Side-chain replacements in a minibinder against a NinX family protein

The target, a Pseudomonas phage protein of the NinX family (possibly one domain of it), has the sequence: MGQKAVGIEELEGWWIDYVVGQQVCDRKPHILWAAGGAGIIHLKFQERNSEAVEFHPSTRWADGGPLLEQFNISLKCDGVSGWTASVEGGKSWSDFFPLRAAMLALIASKIEGDCYIPTYK

The starting binder, 65 residues long, is: SEEAERQRKAQLLLKNAPEEVAEFARFFGLQSLPPEDVAELAVINVEFDEELAERFPRIKELIDQ

This is the structural model for those sequences.
């Protein structure tokens, strides 16, 4: 399994969830790749001596909501154009979906420079 | 073909390491899938993931044949 560097503005889909998981918990990531490495079936995080669990904070409120509270992420509805999120002292990030905006703002508060994304090979 | 080779390896896993294929299914929550599909996913994922290879060593050994 390899890695590649991408900017925060290039993160999409499960990449957002992966980077969030790497930043906010000491959980070990496990990726289940689809045939030929074209995409993934699961992204799970495993704590020491426990089951790996699905973790999708950018699309599941049960996963992302606690992070809003933990990291004091502000959300503002921009009317029909989407949502803007920020962490104190950081850049604002906008997205059509509120959890995506929030998770990108969180990532930006933790990482300067590139994010590292796993690749199949 | 690459698909045919993957299917051959999956059948090898089902024949020689069915217990570890079942363990792989439990680890990823795939118990509702046919064992043949689980074995194909194991080939795809254990081949290039060092941590999975350490966890499923019989699967890795068979894939490397």

The binder's second and third helices meet a target strand running from His30 to Ala34, with nearby loops contributing Met1, Lys28, Lys44, Tyr120 and Lys121. All structures and outcomes here are computed by a structure prediction model, and real binding may differ. Replacements are always on the binder, and the starting design is the first running best.

1. E47Q and F48N alter the third helix. Binder Glu47 only grazes target Tyr120, while Phe48 packs on target Tyr120 and Lys121 and shares a backbone hydrogen bond with Met1. With both replacements, predicted binding is down against the running best. The model finds no reliable placement, perhaps because asparagine is too short to cover Tyr120.

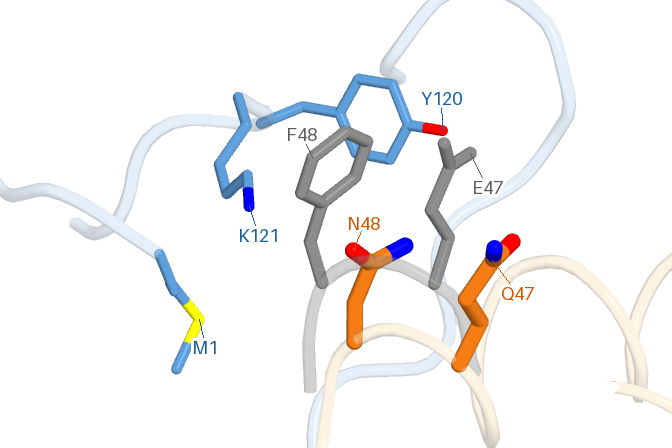
F48N and E47Q near target Met1, Tyr120 and Lys121, with old side chains gray, new ones orange and target residues blue. Only one of the repeated predictions is pictured each time, with dashes for its possible hydrogen bonds; the discussion ignores those that don't recur across predictions.

2. V46I enlarges a residue with no steady target contact, and E51D shortens one that forms a salt bridge with target Lys28. The change seems to help in the prediction, and both replacements are carried forward. Asp51 keeps the bridge and also packs on Lys28, while binder Phe27 and Phe28 gain packing on target Glu51 and Lys44, respectively. The shorter acid may allow a closer fit, although Ile46 could contribute indirectly.

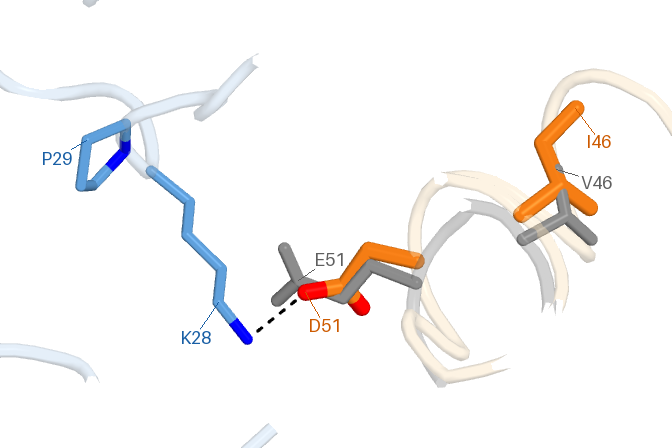
E51D and V46I with target Lys28 and Pro29.

3. F27K and F48Q remove rings that pack on target His30 and Ser50 to Ala52 (Phe27) and on Tyr120 and Lys121 (Phe48). The mutant is expected to fall far short of the running best. Lys27 packs on target Phe45 and makes a backbone hydrogen bond with Ala52, and Gln48 bonds to the backbone of target Lys121. Binder Phe28, Leu41 and Ile44 each lose a contact, however, and in this background the gains apparently do not cover the losses.

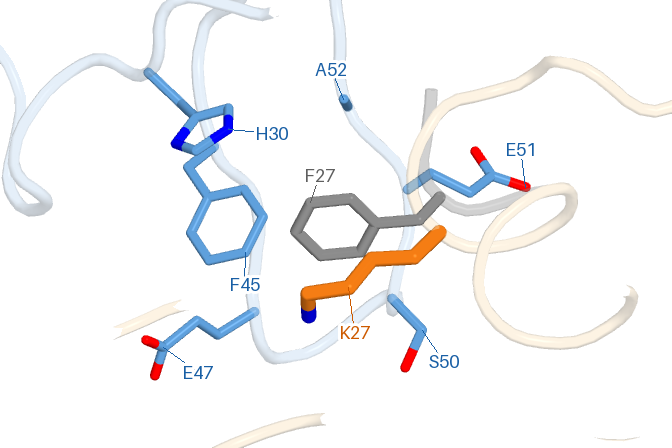
F27K among target His30, Phe45, Glu47 and Ser50 to Ala52.

4. L41I and N45E face the target strand. Binder Leu41 packs on target Ile41, and Asn45 packs on target Leu32 and Trp33 while hydrogen-bonding to the Trp33 backbone. This binder is predicted to stick far worse than the running best, and its position is uncertain. Glutamate probably suits the spot poorly, since it brings charge against nonpolar residues and its side chain cannot donate a hydrogen bond.

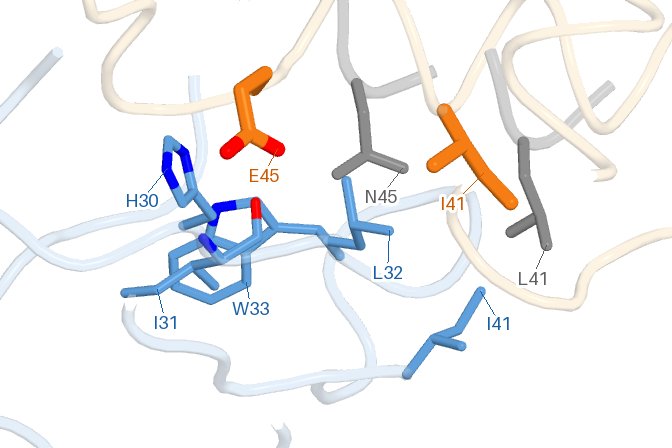
N45E and L41I beside target His30 to Trp33 and Ile41.

5. F27I, F28Q, N45G and L52F come together. Binder Phe27 and Phe28 share target His30, Phe28 also covers Leu32 and Lys44, Asn45 holds Trp33, and Leu52 brushes target His30 and Ile31. The modelled complex shows severely impaired binding. No dependable arrangement emerges, plausibly because aromatic packing and the Asn45 hydrogen bond disappear at once.

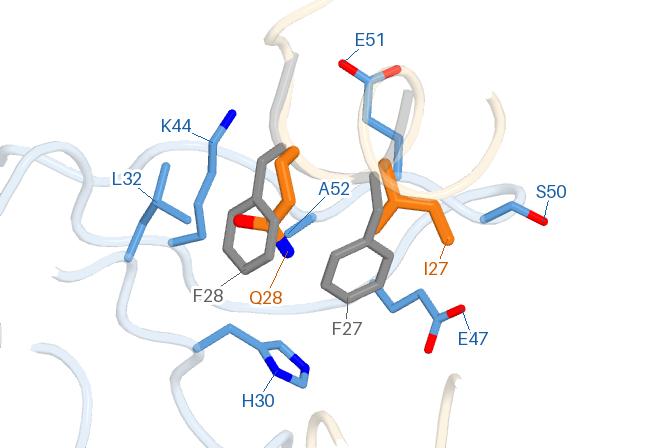
F28Q and F27I, overlaid on the earlier pose, near target His30, Leu32, Lys44 and Ser50 to Ala52.

6. R26S replaces an arginine that skims target Glu51, and L41H the leucine resting on target Ile41. Predicted binding is sharply down against the running best. Ser26 still skims Glu51, and His41 hardly reaches target Leu32 and Trp33. The binder shifts, taking Phe27 and Phe28 off target His30 and breaking the Ile44 backbone bond to Tyr120. Histidine may be too polar for this hydrophobic patch.

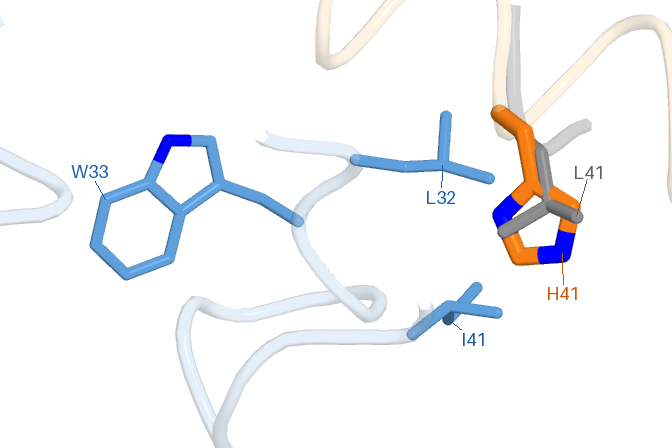
L41H beside target Leu32, Trp33 and Ile41.

7. F24Y, R26Y, F28Y and I44V introduce tyrosines and trim an isoleucine. Binder Phe24 and Phe28 pack on target Leu32, Arg26 is peripheral, and Ile44 lies across target Trp33 to Ala35 and Tyr120. The change seems to hurt badly in the model, which cannot settle on a pose. Hydroxyls may be hard to bury near Leu32, and valine offers less packing surface.

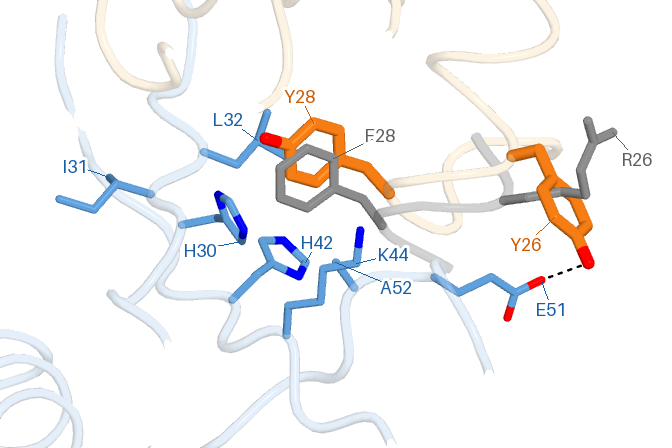
F28Y and R26Y near target His30, Leu32, His42, Lys44 and Glu51.

8. F24Y, R26K, N45W and F48D affect both contacting helices. Binder Phe24 and Asn45 touch target Leu32, Asn45 also bonds to Trp33, Arg26 grazes target Glu51, and Phe48 covers Tyr120 and Lys121. The mutant is expected to bind far less well than the running best and has no clear docking position. Tryptophan likely crowds the strand, while aspartate offers Tyr120 little to pack against.

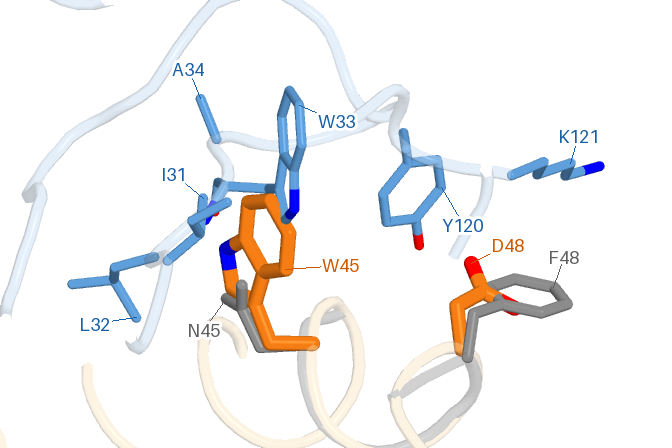
N45W and F48D, overlaid on the earlier pose, near target Leu32, Trp33, Tyr120 and Lys121.

9. F27H, N45L, D51E and R55H are combined. Binder Phe27 sits between target His30 and the Ser50 loop, Asn45 bonds to Trp33, Asp51 pairs with Lys28, and Arg55 brushes Ser50. This binder is predicted to hold the target much more weakly than the running best. Its placement is unresolved, so the cause is unclear, though leucine cannot reproduce the Asn45 hydrogen bond.

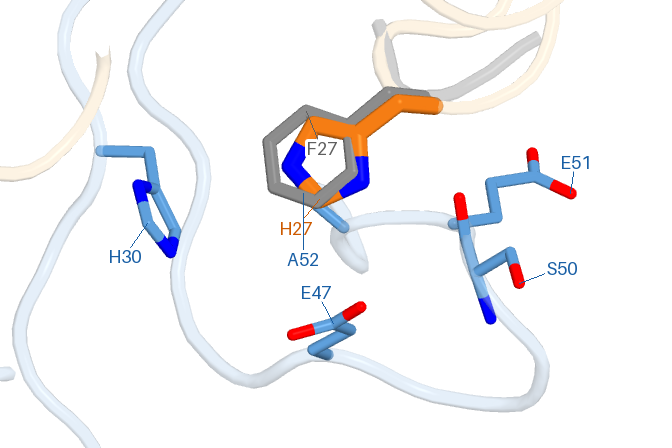
F27H, overlaid on the earlier pose, near target His30, Glu47 and Ser50 to Ala52.

10. F27L and F28I substitute aliphatic side chains for the rings that together cover target His30, Leu32, Lys44 and Ser50 to Ala52. The computed complex shows greatly impaired binding, with no trustworthy pose. Both residues remain nonpolar, which suggests that hydrophobicity alone is insufficient and that the flat ring at 28 may matter.

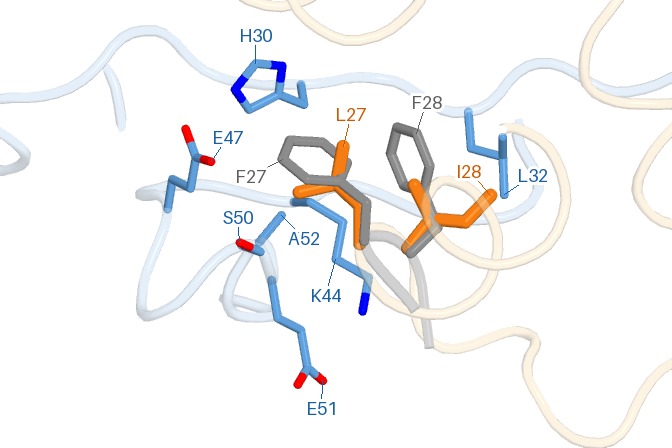
F28I and F27L, overlaid on the earlier pose, near target His30, Leu32, Lys44 and Ser50 to Ala52.

11. F27K and F48Q return, now with L30R and E61K. Binder Phe27 packs on target His30 and the Ser50 loop, Phe48 on Tyr120 and Lys121, and Leu30 on Leu32; Glu61 has no steady contact. Predicted binding is up against the running best, and all four replacements are kept. The pose shifts, and Lys27 hydrogen-bonds to the backbone of target Phe45, Glu47 and Ser50, as suits an amine among loop carbonyls. Arg30 bonds to target His42 and forms a salt bridge with Glu54, Gln48 engages Tyr120 and Lys121, and binder Phe28 and Leu52 pack on target Phe45. Only L30R and E61K distinguish this mutant from mutant 3. Arg30 is the likelier cause, since Lys61 makes no lasting target contact.

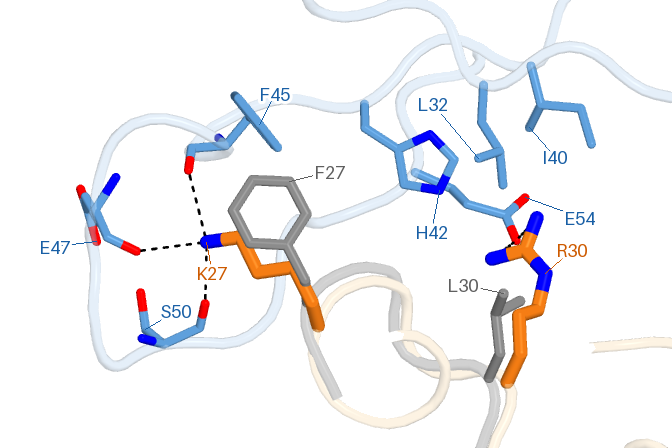
F27K and L30R with target Leu32, His42, Phe45, Glu47, Ser50 and Glu54.

12. R6F, Q48V, L52I and R55A follow. Binder Arg6 grazes target Tyr120, Gln48 packs on it and bonds to the Lys121 backbone, and Leu52 packs on Phe45. Binder Arg55 lies against target Arg48, bonding to its backbone despite their like charges. The change seems very harmful in the model, leaving the binder without a defined position. Valine and alanine cannot supply the side-chain hydrogen bonds, a loss that may outweigh any relief of repulsion.

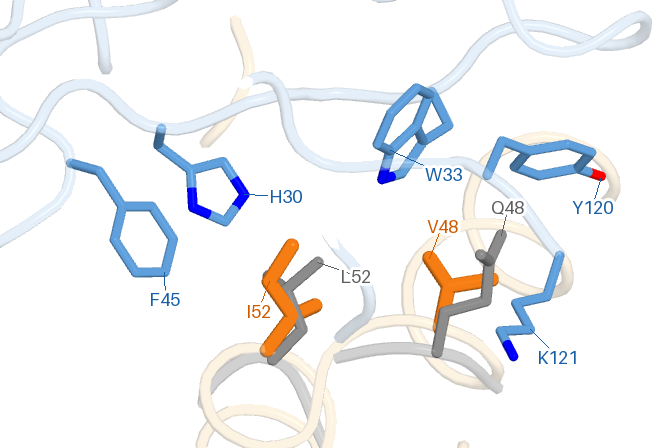
Q48V and L52I, overlaid on the earlier pose, near target His30, Trp33, Phe45, Tyr120 and Lys121.

13. K27Q and N45L replace binder residues that bond to the target backbone, Lys27 in the Phe45 to Ala52 loop and Asn45 at Trp33. The mutant is expected to trail the running best by a wide margin, and it docks inconclusively. Glutamine lacks the reach and charge of lysine, and leucine has no polar group, so both anchors probably weaken.

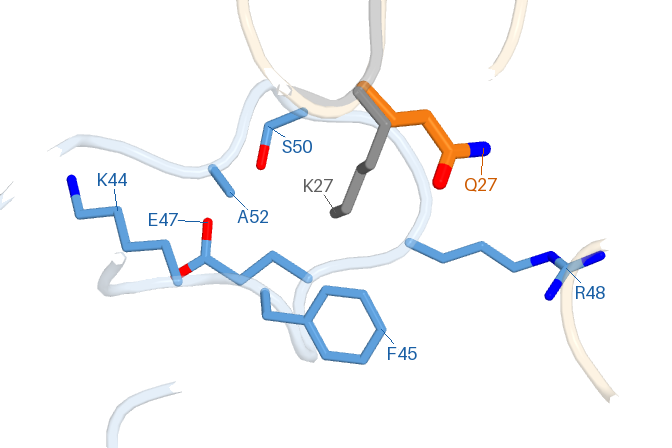
K27Q, overlaid on the earlier pose, near target Phe45, Glu47, Arg48, Ser50 and Ala52.

14. L41Y and L52M replace a leucine that now only brushes target Trp33 and Ala34, and another that packs on target Phe45. This binder is predicted to stick better than the running best and takes its place. Tyr41 packs across target Leu32, Trp33 and Ala34, and Met52 reaches His30 as well as Phe45. Binder Arg55 also gains packing on Phe45, although Arg30 loses its bond to His42. The larger ring and the longer, flexible chain appear to fill space the leucines leave open, but their contributions cannot be separated.

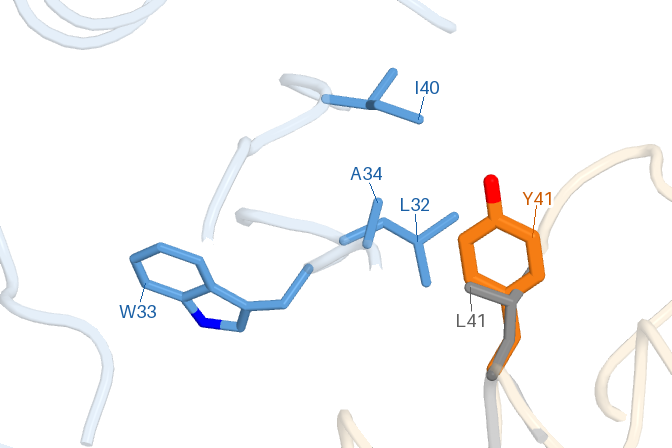
L41Y against target Leu32, Trp33, Ala34 and Ile40.

15. R6F, R30Y, Y41L and Q48R are made together. Binder Arg6 skims target Ala35, Arg30 pairs with Glu54, Tyr41 covers Leu32 to Ala34, and Gln48 contacts Trp33, Tyr120 and Lys121. The modelled complex shows heavily impaired binding and no convincing geometry. The salt bridge and the Tyr41 ring are both removed, and a positive charge beside target Lys121 may add repulsion.

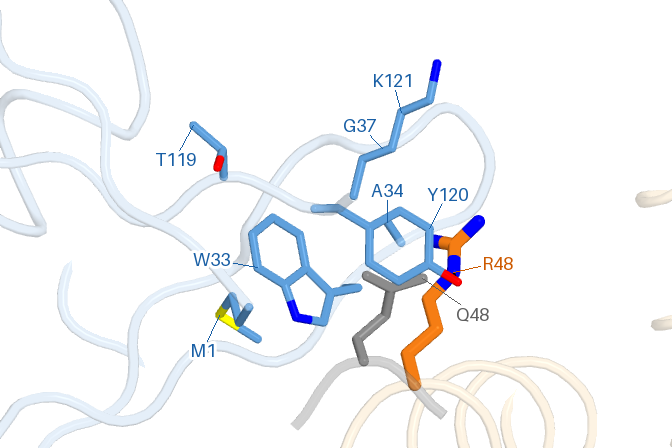
Q48R near target Met1, Trp33, Tyr120 and Lys121.

16. F24Y adds a hydroxyl to the ring packed on target Leu32, and R30L removes the partner of target Glu54. Predicted binding is far down against the running best. Tyr24 scarcely meets Leu32, Leu30 has no steady contact, and binder Lys27 loses its hold on target Phe45 and Glu47. This echoes mutant 3 and suggests that Lys27 depends on Arg30, although Tyr24 may share the responsibility.

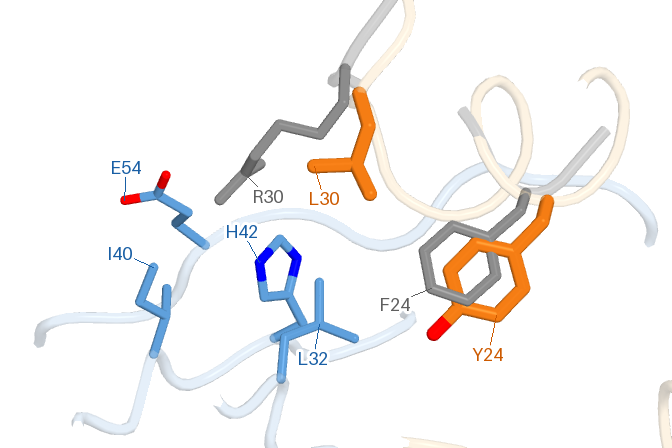
R30L and F24Y near target Leu32, Ile40, His42 and Glu54.

The best design overall is mutant 14, which carries F27K, L30R, L41Y, V46I, F48Q, E51D, L52M and E61K. It is predicted to bind far better than the starting design, with a confidently modelled interface. Its sequence is: SEEAERQRKAQLLLKNAPEEVAEFARKFGRQSLPPEDVAEYAVINIEQDEDMAERFPRIKKLIDQ

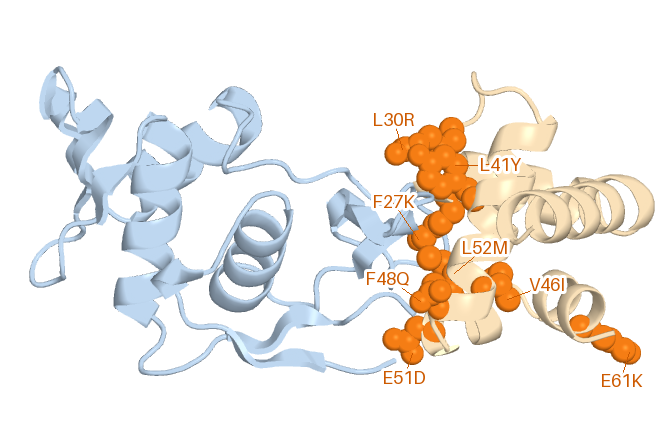
The final complex, with the target pale blue, the binder pale orange and side chains that differ from the start as orange spheres.

For this target, the predictions favor a nonpolar center held by polar anchors. Binder Phe24, Phe28, Tyr41 and Ile44 cover the strand from target His30 to Ala34, while Phe28 and Met52 also pack on target Phe45. Asn45 supplies a compact amide for the Trp33 backbone, and every mutant that replaces it fares much worse. At the edges, the favored arrangement is Lys27 in the target's Phe45 loop together with Arg30 at target Glu54, plus Gln48 at Tyr120 and Lys121. Binder Asp49 adds a hydrogen bond to target His30.

The predictions disfavor tyrosine at binder position 24, replacing Phe28, histidine at 41, short or charged side chains at 48, and Lys27 without Arg30. Because each replacement is tested alongside others, these preferences are inferences from combinations.